The starting design is a 123-residue nanobody (VHH) that sits against a mostly helical face of a bacterial DinB-like domain-containing protein. All structures and binding outcomes here are predicted by computation, and none is measured.

Target sequence: MLEPAVVTPAGLTIARPEPGEYAPYYEGYISLITGCDILATLDGQRRQMMLLLSGRDESDGDIRYAPDKWSAKEVLGHVCDAERIFAYRALRISRGDRTPIEGFEQDDYVKNGPFARAPLAEIIEDYIAVRRATLTLLRNLDEEAWARRGVANKNEITVRALAYIIAGHELHHRRILEGKYFSRR

Starting design: EVQLVESGGGLVQPGGSLTLSCAASGFTVSSYFMAWYRQAPGKKRELVAYISTYGYTDYMDSVKGRFTISRDNAKNSVYLQMNSLRAEDTAVYYCAKLNFNPSKDSSDRRNYWGQGTLVTVSS

Here is the predicted structure of the unmutated complex.
């Protein structure tokens, strides 16, 4: 009988990042992740996001809980953008590339991105594709690659820290979507 | 008018197999996320599997590796192949059209459900 679609190599244990493997700013995301298997966590989040989004219609994607806040579509689009960037950092650092990687201006990405005008289904398709690409990148890494350290947004960071940040960043935004966008009372 | 008609349910012994079918009319199945849900007696309806417009599939953990969702665009139909059935798979299974696509009016804003088909796994 097959278990979850994501399969880790036998004997490879991916430890949680220690303090010092990421800028303190990321503690708010990493601390949200309590599971012991980051690849299983990332895989399971696809189903958790689909559970949240199933039953939402196109107009729910346009909800903003305050005038200055992103729409639900823009939040989901931001989750996709951020994961691409974190996965890109993980790619380069896992290959031993120590060239500093610059940060990005997330508000500009959302403002100039297609999220507000795109169908909700297309943003969900992008989310599925991005997470699938992240999983295939990460599940083939060896222990040395997971522990590699590089520089992004002027801070040192490890590949395993980036994996936890991807998971925690999504959980953070999924809770906001559930609690502030979709909790219509 | 959107209609979803499930069929293929029945009584089967543990370890057995069934194929559920969902015939759709009033829309094109490949243009929407399609899903199977199930509801066991006394429990809430839960998502079992879905297939995206690009053909990507995913499954709840308890059925992964045993169930396969698929679609046949020529027949405008969605299927759930269920293998290695267990007693806990006993439920009414519902086919669903998920409304994530752009809408010209409010009629495209709702998920649509079939009437359900009963699967009983019992020795």
């Amino acid at each position: 009988m097959l278990e979850p679609a994501v399969v880790t190599p036998a004997g490879l244990t991916i430890a949680r990042p220690e303090p010092g493997e990421y800028a303190p700013y990321y503690e708010g995301y990493i601390s949200l992740i309590t599971g012991c298997d980051i690849l299983a966590t990332l895989d399971g989040q696809r189903r958790q996001m689909m559970l949240l989004l199933s039953g939402r219609d196109e107009s729910d994607g346009d909800i903003r809980y305050a005038p200055d806040k992103w729409s639900a579509k823009e939040v989901l689009g931001h989750v996709c953008d951020a994961e691409r960037i974190f996965a890109y950092r993980a790619l380069r650092i896992s290959r031993g590339d120590r060239t500093p990687i610059e940060g990005f201006e997330q508000d500009d990405y959302v403002k100039n991105g297609p999220f507000a005008r795109a169908p909700l289904a297309e943003i969900i398709e992008d989310y599925i594709a991005v997470r699938r690409a992240t999983l295939t990148l990460l599940r083939n890494l060896d222990e040395e690659a997971w522990a590699r350290r590089g520089v992004a947004n002027k801070n040192e960071i490890t590949v395993r820290a980036l994996a936890y940040i991807i998971a925690g960043h999504e959980l953070h935004h999924r809770r906001i979507l559930e609690g502030k966008y979709f909790s219509r009372r | 008018e959107v209609q979803l008609v499930e069929s293929g349910g029945g009584l089967v012994q543990p370890g057995g197999s069934l194929t559920l079918s969902c015939a759709a009319s009033g829309f094109t199945v490949s243009s929407y996320f399609m899903a199977w849900y199930r509801q066991a007696p006394g429990k809430k309806r839960e998502l079992v599997a879905y297939i995206s417009t690009y053909g990507y599939t995913d499954y709840m953990d308890s059925v992964k590796g045993r169930f396969t969702i698929s679609r046949d665009n020529a027949k405008n139909s969605v299927y759930l192949q269920m293998n290695s059935l267990r007693a806990e798979d006993t439920a009414v299974y519902y086919c669903a059209k998920l409304n994530f696509n752009p809408s010209k009016d409010s009629s495209d804003r709702r998920n649509y459900w079939g009437q359900g088909t009963l699967v009983t796994v019992s020795s």

Residues are numbered sequentially along each chain, without an antibody numbering scheme. The binder's F33 (CDR1), Y50 (CDR2) and F100 (CDR3) cover a largely nonpolar target patch formed by M50, A121, I124 and I128. Beside it, S52, T53 and Y54 of CDR2 hydrogen-bond to the target's E125. The binder's D58 and D61 form salt bridges with target R47, while framework residues Y37, L47 and K64 meet the target's S54, L51 and D43, respectively.

## Variant 1: D58A and F100Y

With D58A and F100Y, the predicted grip on the target is far looser than that of the starting design. Alanine cannot keep D58's salt bridge to target R47, and tyrosine adds a hydroxyl to a ring lying against the target's M50, L53 and I124. Either could hurt, but the variant has no reliable pose to show which.

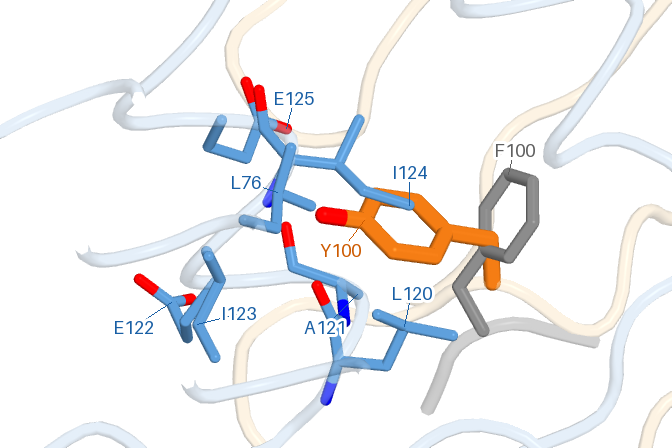
F100Y near target A121 and I124, with the old side chain in gray, the new one in orange and target residues in blue. The close-ups each come from a single predicted structure, whose polar contacts are dashed; the discussion ignores those that don't recur across predictions.

## Variant 2: Y50M and Y56Q

Carrying Y50M and Y56Q, the binder is expected to attach much less firmly. Its Y50 rests on the target's M50 and I128, while Y56 lies against target I128 and R132 and hydrogen-bonds to R46. The new contacts are uncertain, but exchanging two rings for flexible chains plausibly leaves I128 poorly covered.

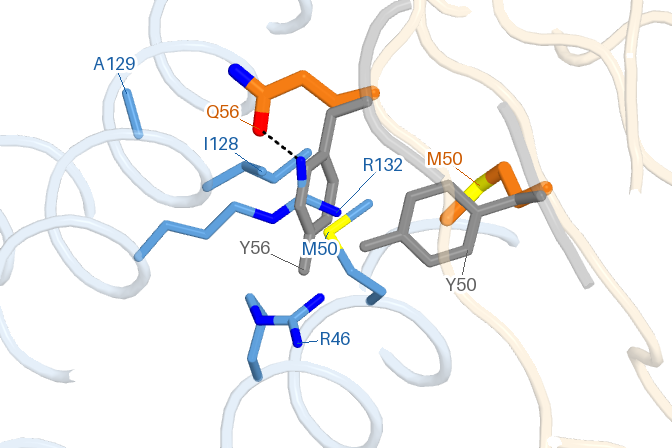
Y50M and Y56Q beside target R46, M50, I128 and R132.

## Variant 3: Y50N and R109K

Where Y50N and R109K are made, computed affinity falls sharply. Asparagine is a small, polar substitute for a ring on target M50 and I128, whereas lysine keeps the positive charge near target D57. That makes Y50N the likelier cause, though no dependable placement confirms it.

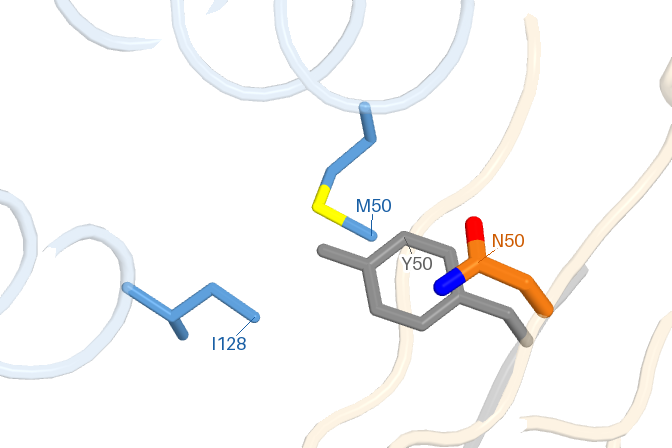
Y50N with target M50 and I128.

## Variant 4: F33Y and Y56K

The predicted effect of F33Y with Y56K is that binding gets much weaker. The binder's F33 fits among the target's M50, A121, I124, E125 and I128, where a hydroxyl may lack room. Lysine at 56 would put a positive charge near target R46 and R132. Both explanations are inferences, since the variant finds no clear binding position.

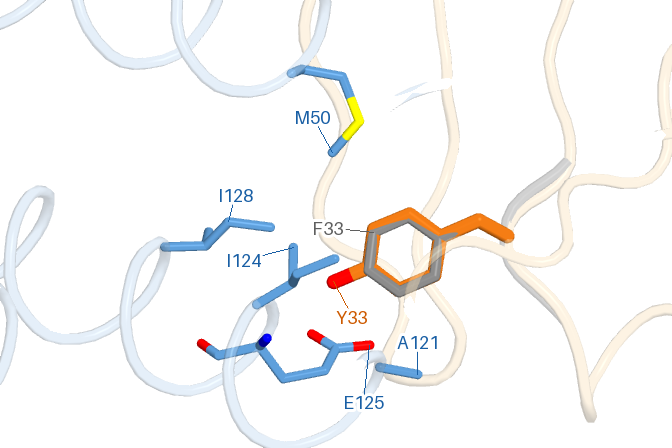
F33Y among target M50, I124, E125 and I128.

## Variant 5: S52D

The binder bearing S52D is modelled as sticking far worse than the starting design. Serine's small hydroxyl hydrogen-bonds to target E125. Aspartate would replace that donor with a negative charge facing another, a plausible reason why no convincing complex emerges.

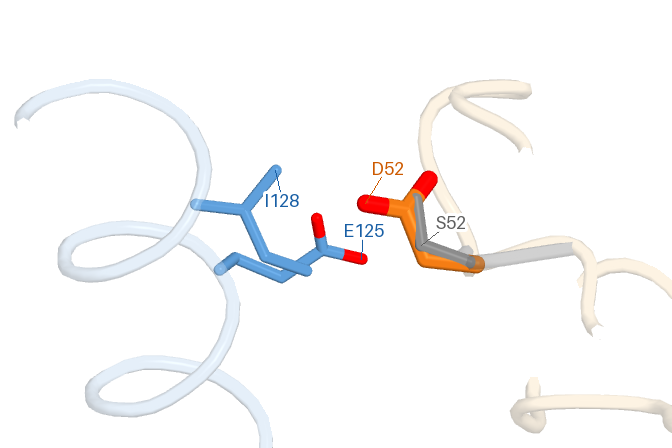
S52D next to target E125 and I128.

## Variant 6: D58W

The D58W variant's computed grip is much looser than before. Tryptophan can stack on arginine, but it gives up the salt bridge to target R47, and the binder no longer docks reliably. Lost charge, added bulk or both may be responsible.

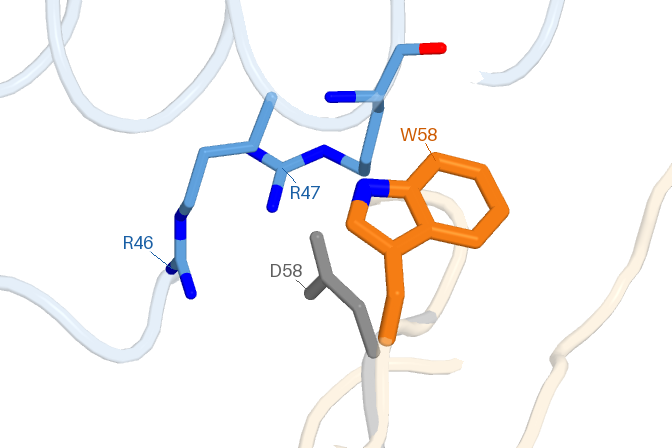
D58W beside target R46 and R47.

## Variant 7: Y54R and F100I

With Y54R and F100I, the binder is predicted to attach far less firmly. Its Y54 hydrogen-bonds to target E122 and lies along E125, while F100 spans the target from M50 to I124. Arginine might seem suited to the glutamates, and isoleucine stays nonpolar, but each removes a broad ring. Without a trustworthy pose, the cause stays open.

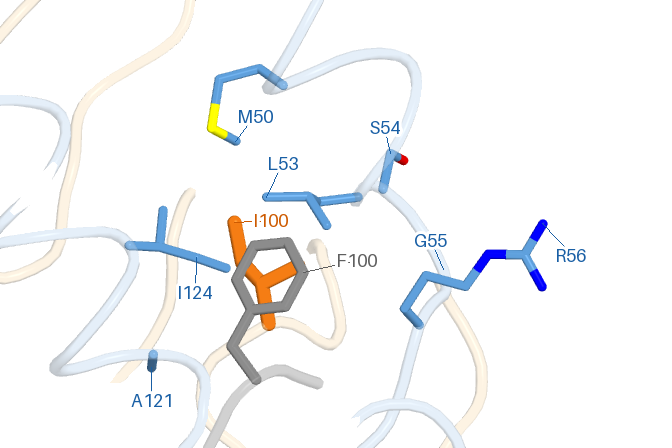
F100I among target M50, L53, S54, A121 and I124.

## Variant 8: D58T

Where D58T is made, predicted affinity drops steeply. Threonine's contacts cannot be assigned, but it is close to aspartate in size, so bulk is a poor explanation. Together with D58W, this points to a need for negative charge opposite target R47.

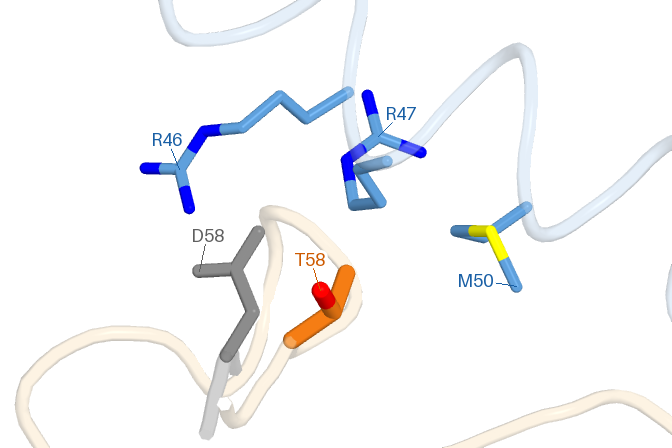
D58T near target R46, R47 and M50.

## Variant 9: D58S and N99Y

The expected effect of D58S and N99Y is much weaker binding. Serine again removes the charge paired with target R47. The binder's N99 only grazes target R56, D57 and E58, and where tyrosine would settle is unclear. The earlier edits at 58 suggest that D58S could suffice, so N99Y cannot be judged separately.

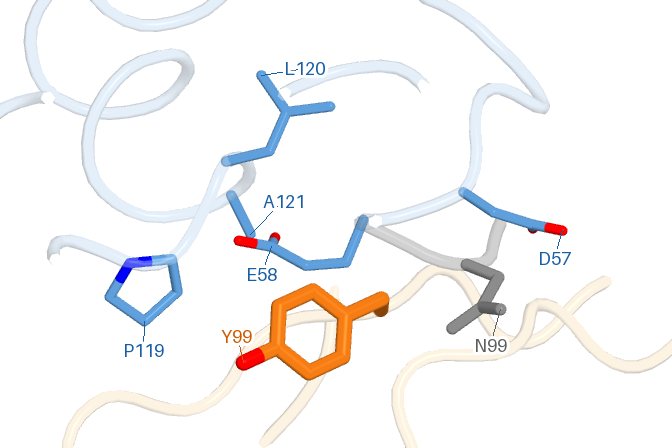
N99Y near target D57, E58 and P119.

## Variant 10: T53K

The binder bearing T53K is predicted to stick far worse than the starting design, which is still the best design so far. T53 hydrogen-bonds to target E125 through both backbone and side chain. Lysine loses the hydroxyl but offers a complementary charge, and still yields no credible pose. The contacts do not explain so large a loss.

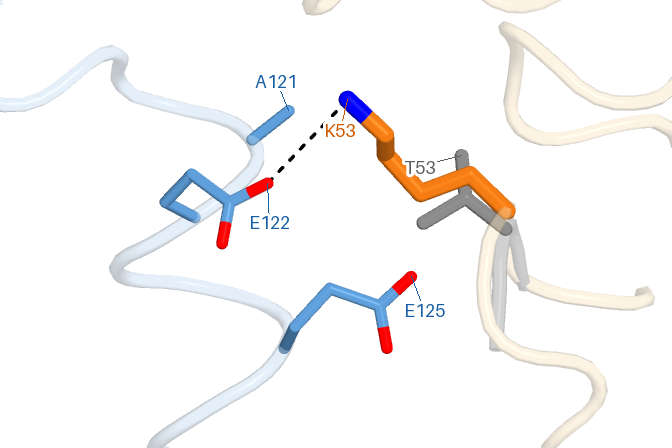
T53K with target A121, E122 and E125.

## Variant 11: Y56W and R109K

With Y56W and R109K, the modelled grip on the target is tighter than before. W56 gives up tyrosine's hydrogen bond to target R46 but stays against I128 and R132. K109 only brushes target D57 and S59, where arginine rested on D57. The larger ring probably covers the isoleucine and arginine better, although neither edit is tested alone. Both are carried forward.

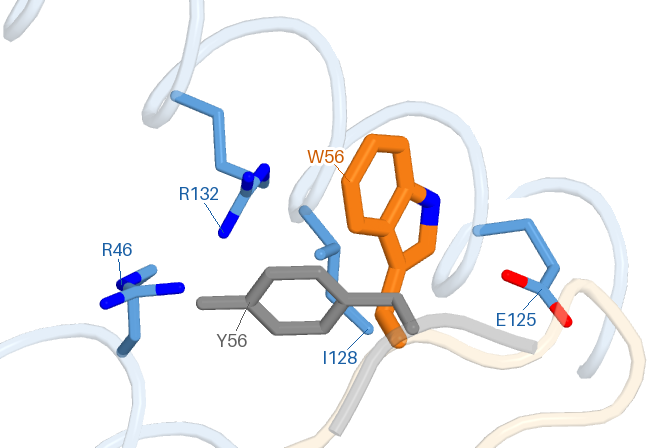
Y56W beside target R46, I128 and R132.

## Variant 12: T53I and P102F

Carrying T53I and P102F, the binder is expected to attach far more firmly than variant 11. I53 loses the side-chain hydrogen bond to target E125 but keeps the backbone one. The hydroxyl is thus dispensable here, and isoleucine may preserve a branched shape that lysine lacks.

In variant 11, P102 touches target E58, whereas F102 lies on A121, E122 and E125, plausibly extending the covered helix surface. Elsewhere in CDR3, N99 gains contact with target D57, and K104 meets target P119 and hydrogen-bonds to the backbone of R117. F100 leaves target L53 and S54. The gain belongs to the pair of edits, and both are kept.

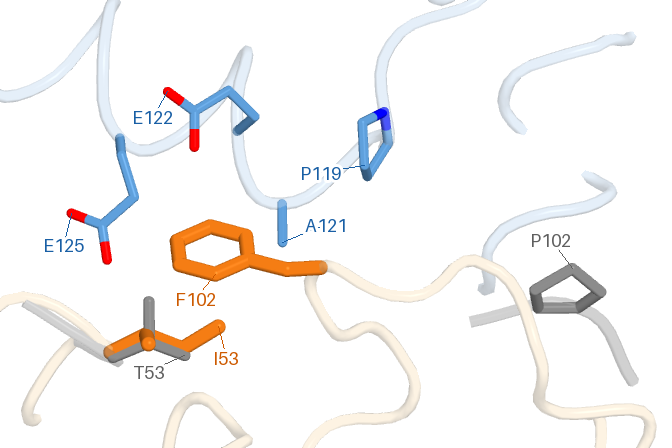
T53I and P102F with target P119, A121, E122 and E125.

## Variant 13: F100Q and K109H

Where F100Q and K109H are made, computed affinity falls far below that of variant 12. Glutamine puts a polar amide where F100 covers target A121 and I124. Histidine is shorter than lysine and mostly neutral, so it may be a poorer partner for target D57, which K109 now contacts. Neither new residue can be placed with confidence.

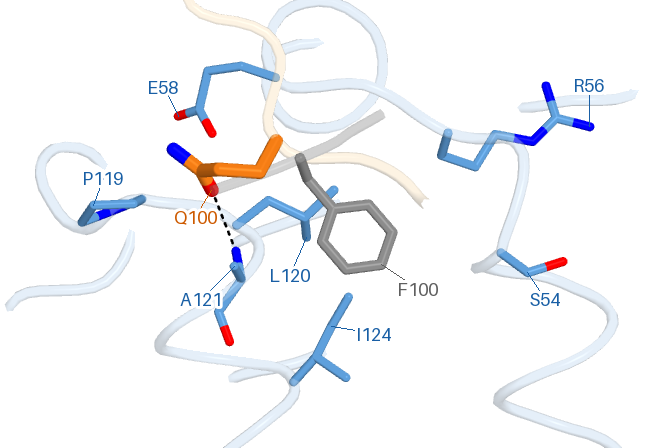
F100Q among target S54, R56, A121 and I124.

## Variant 14: F33N and Y50L

The predicted effect of F33N and Y50L is that binding gets far weaker. Both original rings touch target M50 and I128, and F33 also reaches I124 and E125. No well-defined complex results, perhaps because the smaller replacements, one of them polar, cannot fill the middle of the interface.

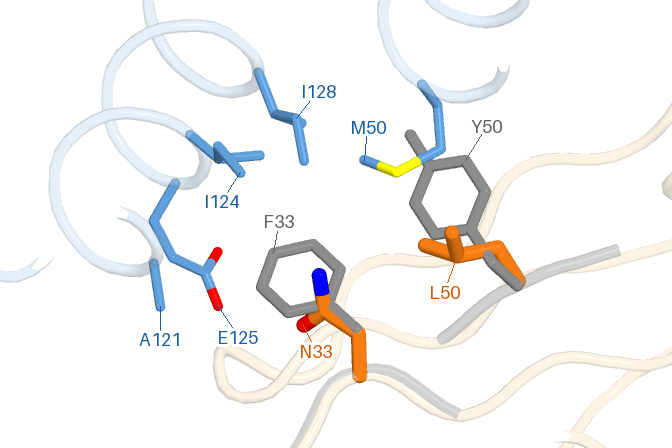
F33N and Y50L near target M50, I124, E125 and I128.

## Variant 15: L98W

The binder bearing L98W is predicted to stick better than the best design so far, variant 12. This CDR3 position rests on target S54 both before and after the edit. Meanwhile, F33 loses contact with target M50, and Y37 loses its hydrogen bond to target S54. Tryptophan may fill the space more completely, but the contacts alone do not account for the gain. L98W is carried forward.

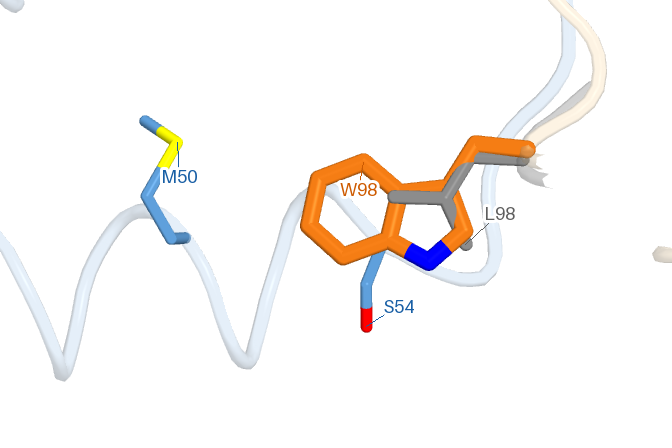
L98W beside target M50 and S54.

## Variant 16: S52D

Made this time on variant 15, S52D leaves the predicted grip far looser than before. S52 still hydrogen-bonds to target E125 in that design, and with aspartate the pose again becomes unreliable. The accumulated edits apparently cannot offset two acids placed together.

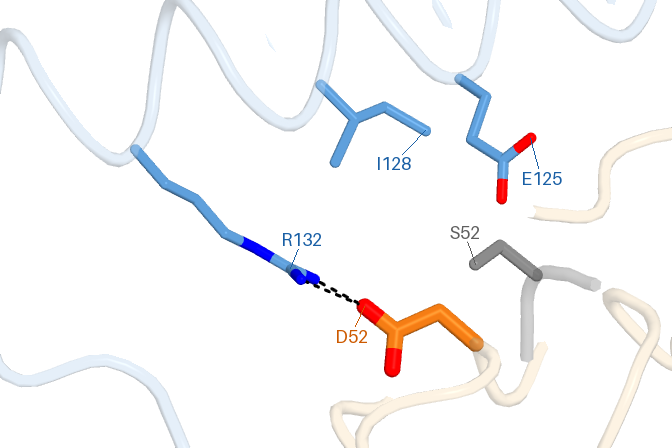
S52D with target E125, I128 and R132.

## Variant 17: S52M and D108N

Carrying S52M and D108N, the binder is modelled as attaching less firmly than variant 15. M52 trades the hydrogen bond to target E125 for packing against I124, E125 and I128. D108 only skims target D57, and N108 makes no lasting contact.

The binder's F33 also gains target M50 and A121 but loses I128, its M60 meets target R47, and its D58 loses a salt bridge it had acquired with target R46. The added packing seems not to repay the lost polar bonds, though the two edits are not separated. Neither is kept.

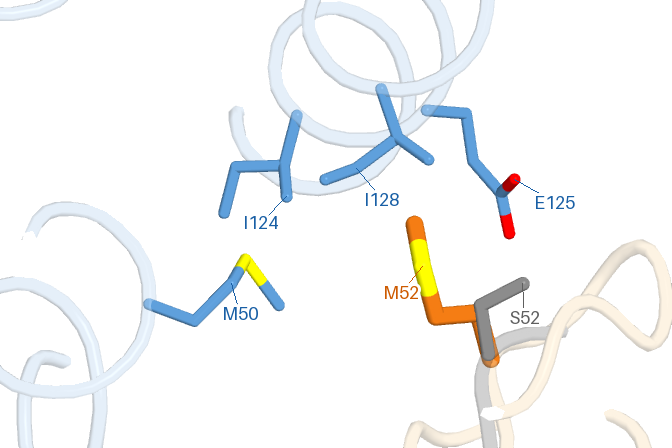
S52M among target M50, I124, E125 and I128.

## Variant 18: F33P and F102Y

Where F33P and F102Y are made, expected affinity drops sharply against variant 15. Proline removes the ring lying on target I124, E125 and I128 and constrains the backbone. Tyrosine adds a hydroxyl to the ring on target A121, E122 and E125. F33P is the more drastic change, but the pose is too uncertain to assign blame.

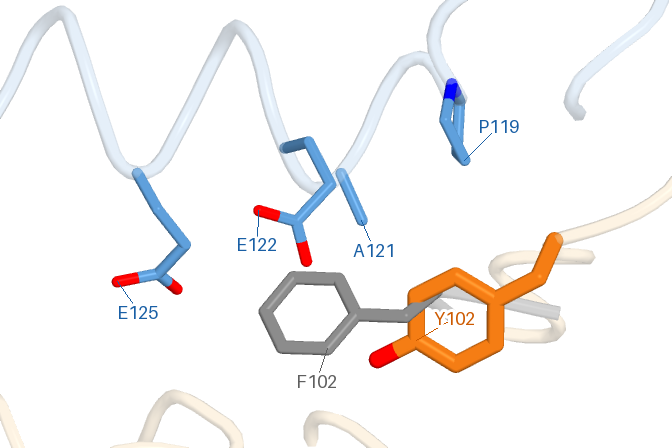
F102Y near target P119, A121, E122 and E125.

## What the target wants

The best design overall is variant 15, which carries T53I, Y56W, L98W, P102F and R109K and is predicted to bind far better than the starting design.

Final design: EVQLVESGGGLVQPGGSLTLSCAASGFTVSSYFMAWYRQAPGKKRELVAYISIYGWTDYMDSVKGRFTISRDNAKNSVYLQMNSLRAEDTAVYYCAKWNFNFSKDSSDKRNYWGQGTLVTVSS

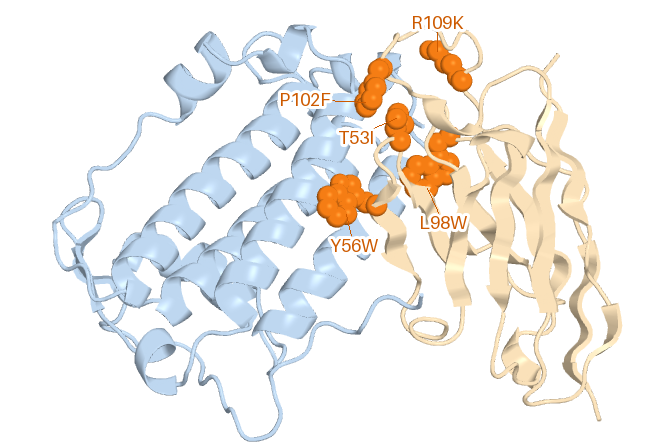
The whole final complex, with the target in pale blue, the binder in pale orange and side chains that differ from the start as orange spheres.

The predictions favor aromatic cover over the target helix running from A121 to R132, supplied by the binder's F33, Y50, W56, F100 and F102, with W98 against target S54. Every improvement includes a new or larger ring, though only L98W is isolated. Every variant that removes a ring at binder position 33, 50, 54, 56 or 100 fares much worse, as does every one that turns F33, F100 or F102 into tyrosine, always alongside a second edit.

Around that cover, the predictions favor closely matched polar partners. Target E125 is best served by a small hydrogen-bond donor at binder position 52 and backbone bonds from 53 and 54, with a branched threonine or isoleucine at 53. Target R46 and R47 call for aspartate at binder position 58, with D61 also pairing with R47. The changes to avoid are an acid at 52, probably a bulky nonpolar residue there too, lysine at 53, and loss of the negative charge at 58.